# A nanobody against the helix and strand of a glyoxalase

A glutamate on a helix of the glyoxalase from the Terrabacteria group sat in the middle of this site, within reach of both CDR1 and CDR2 of a 115-residue nanobody. All structures and binding outcomes here were computed, and none was measured.

Target sequence: MRDAHDAFHLAIPARDLDEAERFYVRGLGAKLARRYDDRITLDFFGDQVVCHLSDRIDPDPRLYPRHFGVSFRERADFDRLLRLVRLRELAVFSPVSTRFEGTAEEHLTVVLRDPSNNLLEFKHYLDPRMMY

Starting nanobody: QVQLVESGGGLVQAGGSLRLSCAASGFSIRRASAYWYRQAPGKEREWVAAIWGSKGTTEYADSVKGRFTISRDNAKNTVYLQMNSLKPEDTAVYYCYVVWGDSYWGQGTQVTVSA

Predicted complex (target, then binder):
């Protein structure tokens, strides 16, 4: 049972915390909340993402089954993300595309790759009710 | 007790320069990530420069790149923002934000750039 004040929590590996800070804070606009020698905590679009320093980095990431990201309710927020990706030269794993065109589930998607090969999928459903 | 004290703000003509200082006490900034944020009247607070971790990697917002330089002096436990070629749109309260363990905000220092 989640309250509106509760946040989703995700922990991910990072090979270098400065690289992670550059990608998430400078690149995506997350806010650095805490930093230690072995981890950073981010306010990631209102949810908690923790990057743990690790040398166990997947050298050949695949989108399925594991990735994370944000489904934007507003198209303008998705478009703003695309502009940031271009302006800040963020690594793109899969370029922007439309999925399920012409159906109720139609959505825009882009997949980014962080410096530690974590994959991030950002979406915008044309009908936001289809987020659930 | 952790404290961040900003100084160096003031009134300057367009094209001029200022250097902001953020003196930290109660912890070492050597491994910290430090940011300068600014907030103009009626706008949300935005970061403008960062210096990350022990390597001291720097990054800048697009609006200030090439004009502003963030640096730190570990011996003085102080973070700096050198602001050159100032424009009226740089007018804002500038805040130091430093993260080691918890995060800390300074009280802010006003920068006003006249035309």
């Amino acid at each position: 049972m989640r309250d509106a004040h509760d946040a989703f929590h995700l922990a991910i590996p990072a090979r270098d915390l400065d690289e992670a800070e550059r990608f998430y804070v400078r690149g995506l606009g997350a806010k650095l909340a805490r930093r230690y020698d072995d981890r950073i905590t981010l306010d990631f679009f209102g949810d908690q993402v923790v990057c743990h320093l690790s040398d166990r980095i997947d050298p050949d990431p695949r989108l399925y089954p594991r990735h994370f990201g944000v489904s934007f309710r507003e198209r303008a927020d998705f478009d703003r993300l695309l502009r940031l990706v271009r302006l800040r030269e963020l690594a793109v794993f899969s370029p922007v595309s439309t999925r399920f065109e012409g159906t109720a589930e139609e959505h825009l998607t882009v997949v980014l790759r962080d410096p530690s090969n974590n994959l991030l999928e950002f979406k915008h459903y044309l009908d936001p009710r289809m987020m659930y | 007790q952790v404290q961040l004290v900003e100084s160096g703000g003031g009134l300057v003509q367009a094209g001029g320069s200022l250097r902001l200082s953020c003196a930290a006490s109660g912890f070492s900034i050597r491994r910290a990530s430090a940011y300068w944020y600014r907030q103009a009247p009626g706008k949300e607070r935005e970061w403008v420069a960062a210096i990350w971790g022990s390597k001291g990697t720097t990054e800048y917002a697009d609006s200030v790149k090439g004009r502003f330089t963030i640096s730190r002096d570990n011996a003085k436990n102080t973070v700096y923002l050198q602001m050159n070629s100032l424009k009226p749109e740089d007018t804002a309260v500038y805040y130091c934000y430093v993260v080691w363990g918890d995060s800390y905000w300074g009280q802010g220092t006003q920068v006003t750039v006249s035309a």

Numbering runs sequentially along each chain, not by an antibody scheme. The target offered a helix (D18, E21, R22, V25, R26), a strand (L32 to R35) and acidic loop residues (D16, D37). Each variant was built on and compared with the baseline, the best design up to that point.

## CDR1 and CDR3 along the strand

According to the structural model, S103T in CDR3 greatly decreased binding. The binder's S103 had only grazed the target's A33, and with threonine no reliable pose emerged. So faint a contact did not explain the loss, and the starting design remained the baseline.

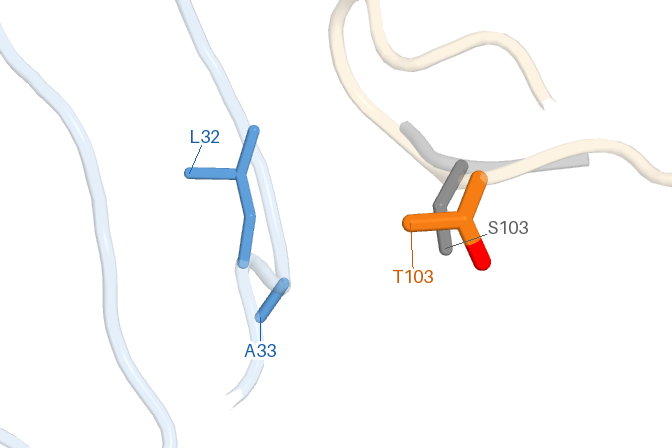
S103T is shown near target L32 and A33, with the old side chain gray, the new one orange and target residues blue. Only one of the repeated predictions is pictured each time, with dashes for its possible hydrogen bonds; only those that persist from model to model count as bonds in the text.

Put simply, R31N/S33W/W52L was predicted to make the binder stick far less tightly. In the baseline, CDR1's R31 formed a salt bridge with target D37, and S33 hydrogen-bonded to target E21 and R35. CDR2's W52 bonded to E21 while lying against the helix. The variant could not be placed with confidence and was dropped. Lost charge, crowding at position 33 or a lost aromatic ring could each have been responsible.

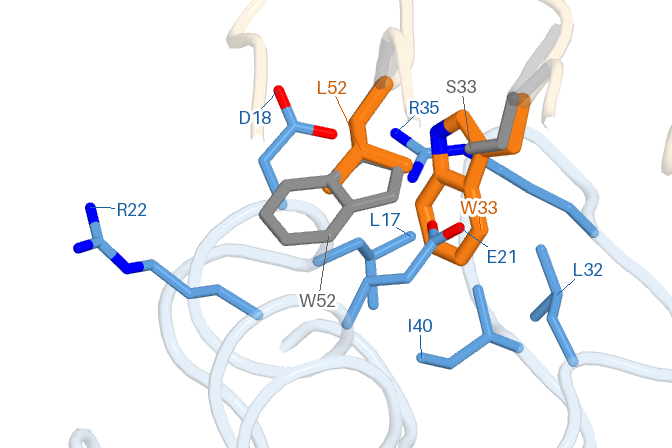
W52L and S33W are overlaid on the baseline pose near target E21, R22 and R35.

Per the model, Y97F in CDR3 probably left recognition of the target intact. The tyrosine had rested against target K31 and hydrogen-bonded to the backbone of L32, whereas phenylalanine only brushed L32. The binder's E59 also lost its salt bridge to target R26. These contacts seemed dispensable, but with nothing gained the baseline stood.

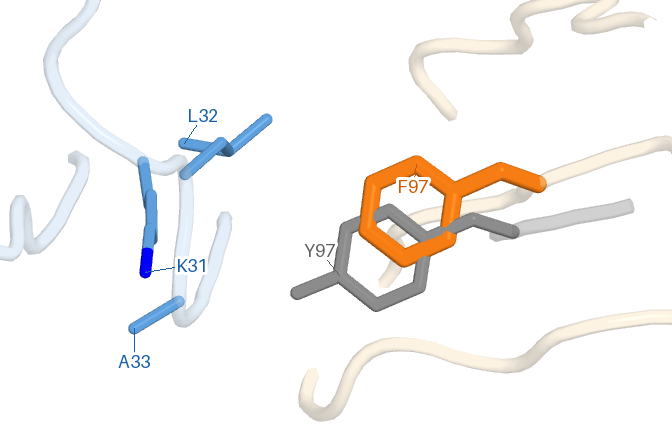
Y97F is shown beside target K31, L32 and A33.

The structural model indicated that S33G/W100R sharply decreased binding, and the pair was discarded. Glycine lacked the hydroxyl that had reached target E21 and R35. Arginine replaced a CDR3 tryptophan spread over R35, Y36 and D37, bringing positive charge close to R35. No dependable pose remained to show which swap mattered more.

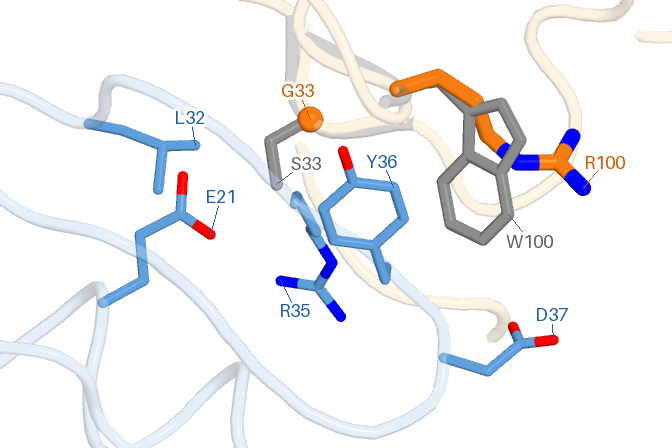
W100R and S33G are overlaid on the baseline pose near target E21, R35, Y36 and D37.

## The CDR2 turn and the loops around it

In simple terms, G53P in CDR2 was expected to make the binder stick more tightly. Glycine had hardly reached target D18 and R35. Proline packed against R35, and the neighbouring binder residue S54 gained hydrogen bonds to D18. The binder's K65 also stopped sitting close to the like-charged target R26, while Y97 left K31. Proline restricts the backbone, so it may have held the turn in a shape suited to D18. This variant became the baseline.

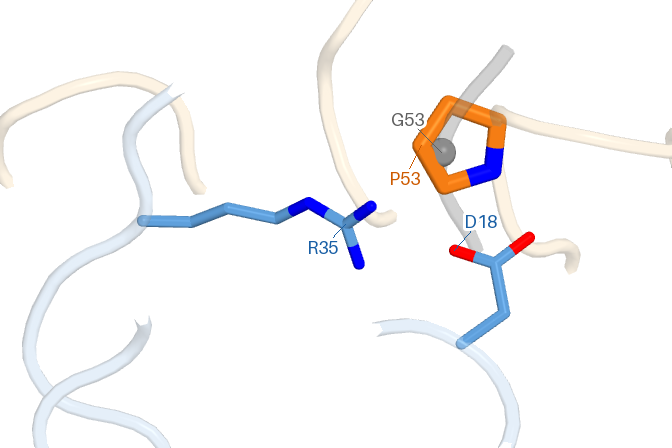
G53P is shown with target D18 and R35.

Per the model, Y35F/Y97W probably impaired recognition. CDR1's Y35 had hydrogen-bonded to target E21 and touched V25, but phenylalanine only packed on L32. Tryptophan at 97 likewise traded a hydrogen bond to the L32 backbone for packing. Since Y97F had been harmless earlier, the missing bond to E21 was the likelier cause, although the bulk of tryptophan could not be excluded. Neither swap was kept.

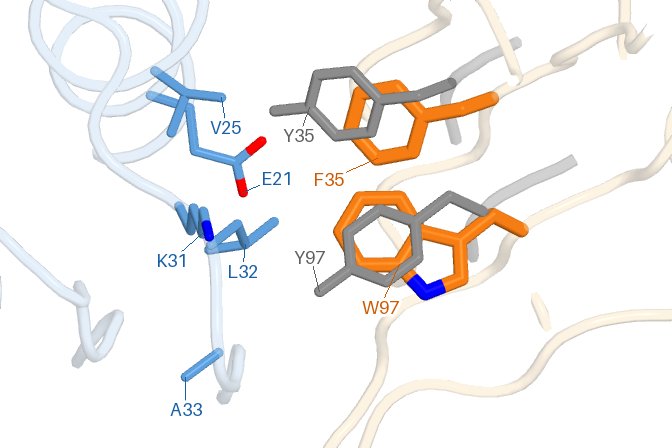
Y35F and Y97W are shown near target E21, V25, K31 and L32.

According to the structural model, G101R in CDR3 left binding essentially unaffected. The backbone hydrogen bond to target R35 survived, as suits a contact that needs no side chain, and arginine added packing on Y36. That brought no clear benefit, so the baseline kept its glycine.

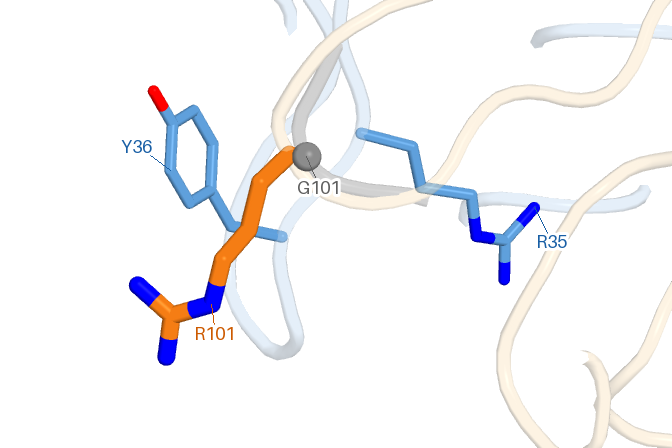
G101R is shown against target R35 and Y36.

Put simply, S33R/W100F was modelled as sticking much less tightly, and it was set aside. A long, charged side chain replaced the small serine between target E21 and R35, and a smaller ring replaced the tryptophan over R35 to D37. No credible pose was found. Arginine might seem a natural partner for E21, but it may have been too large here or repelled by R35. Its effect could not be separated from that of W100F.

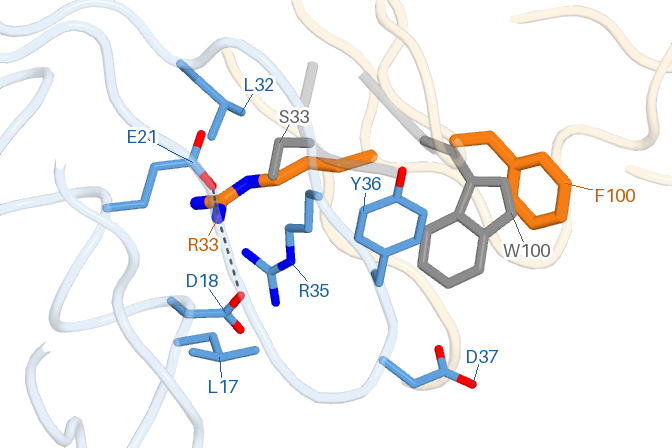
S33R and W100F are shown near target E21, R35, Y36 and D37.

The model suggested that A34N/P53G/K55G probably impaired recognition severely. The binder's position 34 had no lasting target contact with either side chain. Reverting P53 removed its packing on target R35, and glycine at 55 gave up faint contacts with D16 and D18. The hydrogen bonds from binder S33 to R35 and from W52 to E21 also vanished, and new packing by Y35 and Y97 did not compensate. A looser CDR2 or a disturbed core at position 34 were plausible causes. The baseline stayed.

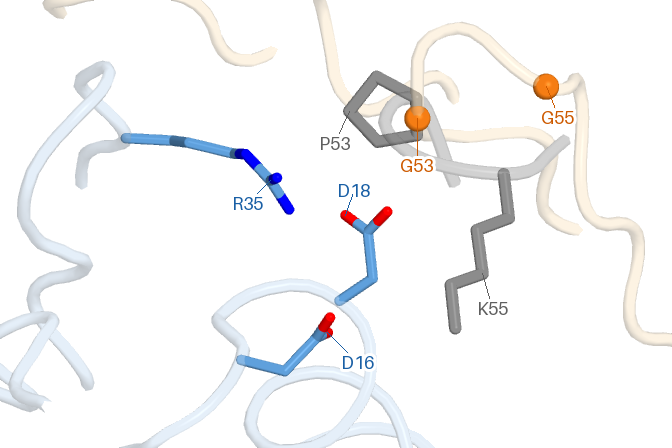
P53G and K55G are shown near target D16, D18 and R35.

## The acidic loop residues

In the structural model, R31A/D102E decreased binding and was not retained. Alanine could not replace the salt bridge from binder R31 to target D37, while CDR3's position 102 only skimmed A33 and R34 with either acid. Binder W100 also lost its packing on R35 and Y36, and Y35 left V25. The contacts pointed to R31A, perhaps because the salt bridge steadied this end of the interface.

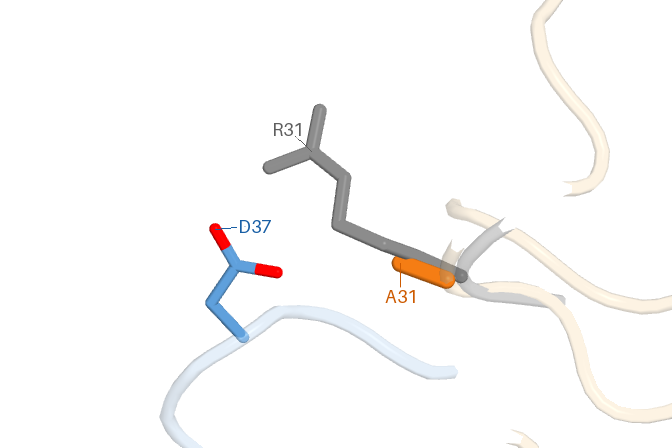
R31A is shown opposite target D37.

In plain terms, R31L/K55R was predicted to make the binder stick less tightly. Arginine at 55 gained a salt bridge to target D16 and a backbone hydrogen bond to D18. Leucine at 31, however, lost D37 and only grazed R35. As with alanine, removing the charge opposite D37 was the likely cost, apparently outweighing the new CDR2 contacts. The baseline was unchanged.

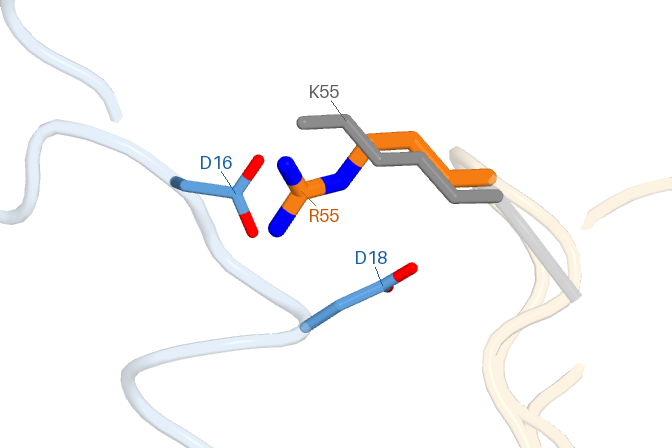
K55R is shown with target D16 and D18.

Per the model, K55H/G101R probably enhanced recognition. Where lysine had made only glancing contact, histidine hydrogen-bonded to target D16, packed on D18 and made a backbone hydrogen bond to it. R101 again kept the backbone bond to R35 and leaned on Y36, though binder V99 lost contact with R35. G101R alone had been neutral on this baseline, so the gain probably came from the compact, polar histidine or from the pairing. Both swaps entered the baseline.

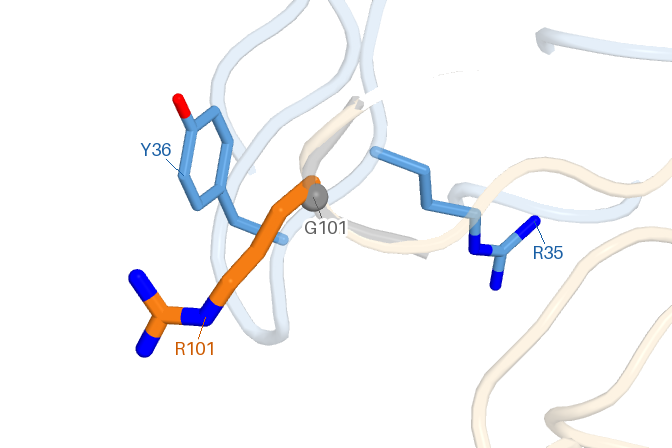
G101R is shown beside target R35 and Y36.

## The helix face

According to the structural model, W52Y/Y97N/S103T increased binding, and it became the baseline. Tyrosine at 52 still covered target D18, E21 and R22, but lost tryptophan's hydrogen bond to E21 and its reach to R26. N97 made no stable contact, and T103 only brushed L32 and A33. The binder's S33 lost its bond to R35, and Y35 its packing on V25. These contacts did not explain the gain. S103T had been very damaging alone in the starting design, so its effect evidently depended on the surrounding sequence.

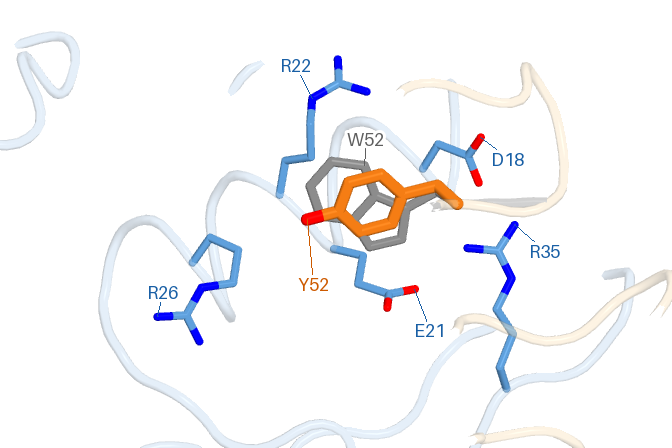
W52Y is shown against target D18, E21, R22 and R26.

Put simply, Y35I was expected to make the binder stick far less tightly, and it was rejected. Isoleucine could not supply the tyrosine's hydrogen bond to target E21, and no convincing pose remained. Together with the earlier variant containing Y35F, this suggested that the position needed a hydroxyl on a long, rigid side chain.

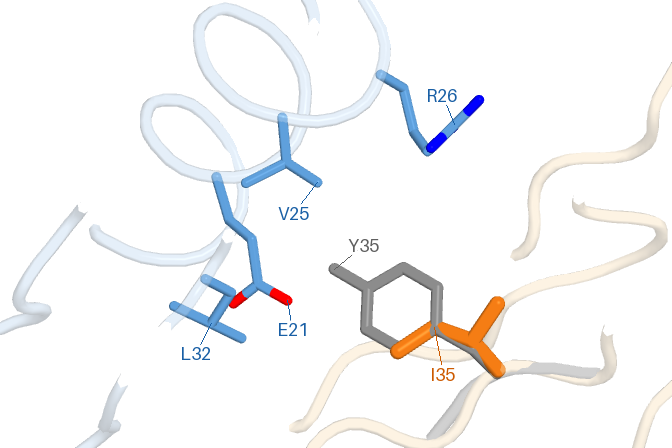
Y35I is overlaid on the baseline pose near target E21, V25 and L32.

Per the model, Y52R/T103F probably impaired recognition badly. Arginine replaced the ring lying on target D18, E21 and R22, possibly setting its charge against R22. Phenylalanine added bulk where threonine had just reached L32 and A33. With no trustworthy pose, neither swap could be singled out, and both were dropped.

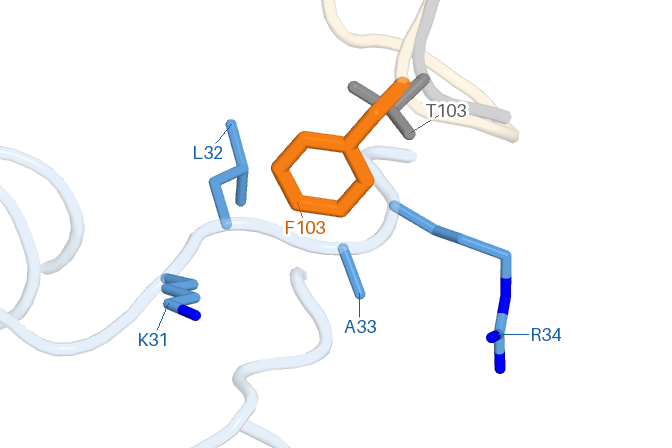
T103F is overlaid on the baseline pose beside target K31 to R34.

The structural model had Y52P/S54P/T57P greatly decreasing binding. These CDR2 swaps removed the ring on the helix, the S54 hydroxyl that bonded to target D18 and R35, and the T57 side chain resting on R22. The variant had no well-defined pose and was not kept. Proline had suited position 53, but adding more probably distorted the loop as well as stripping its contacts.

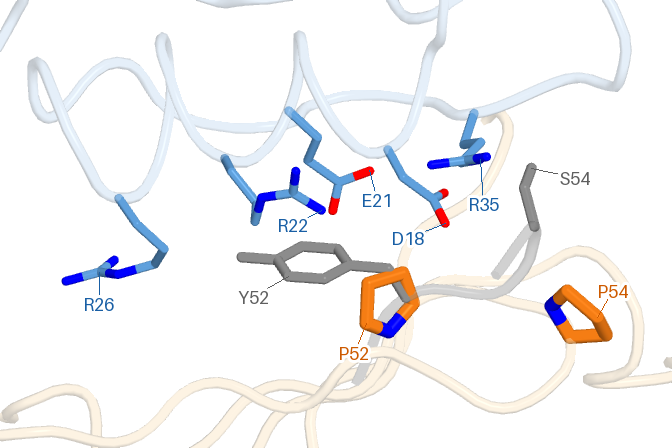
Y52P and S54P are overlaid on the baseline pose near target D18, E21, R22 and R35.

Simply put, Y52W was predicted to leave the binder sticking much as before. Tryptophan regained the hydrogen bond to target E21 and the packing on R26. Binder S33 again bonded to R35, and Y35 again touched V25. Either ring therefore seemed to serve, implying that the gain from W52Y/Y97N/S103T owed more to its CDR3 swaps. The baseline kept tyrosine.

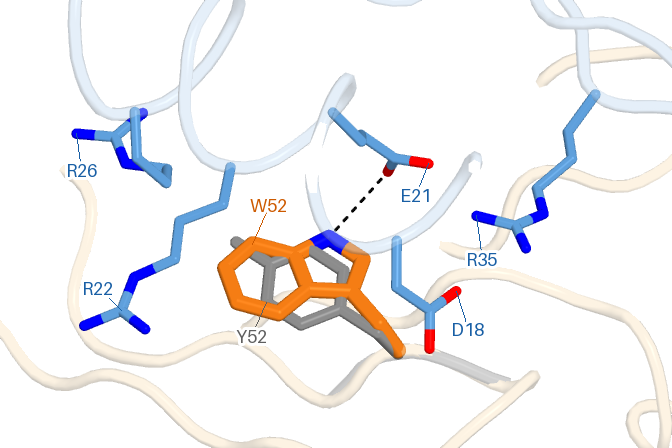
Y52W is shown against target D18, E21, R22 and R26.

## What the target wants

The best design carried W52Y/G53P/K55H/Y97N/G101R/S103T. It had a confidently modelled interface and was predicted to bind far better than the starting nanobody.

Final nanobody: QVQLVESGGGLVQAGGSLRLSCAASGFSIRRASAYWYRQAPGKEREWVAAIYPSHGTTEYADSVKGRFTISRDNAKNTVYLQMNSLKPEDTAVYYCNVVWRDTYWGQGTQVTVSA

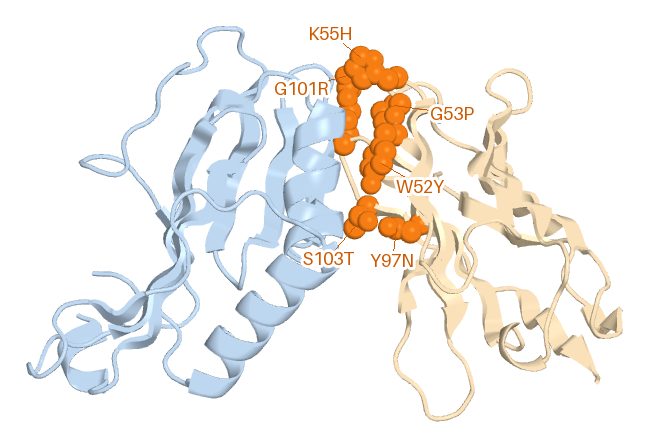
The final complex is shown with the target pale blue, the binder pale orange and side chains that differ from the start as orange spheres.

On the helix side, the predictions favored a tyrosine at binder position 35 bonding to target E21, a small serine at 33 doing the same, and tyrosine or tryptophan at 52 lying across D18, E21 and R22. In the CDR2 turn they favored proline at 53 against R35, followed by S54 and H55 as polar partners for D18 and D16.

On the strand side, they favored R31 opposite target D37 and W100 over R35, Y36 and D37, with V99 resting on L32 and R34. Position 101 bonded to R35 through its backbone and accepted glycine or arginine. Position 97 did not need to touch the target, and threonine at 103 was tolerated only in the later, more heavily changed sequence.

The predictions argued against losing the hydroxyl at 35 or the charge at 31, replacing S33 or W100, putting a non-aromatic residue at 52, and filling CDR2 with prolines or glycines. Apart from position 35, those warnings rested on combined swaps, so the share of each residue remained uncertain.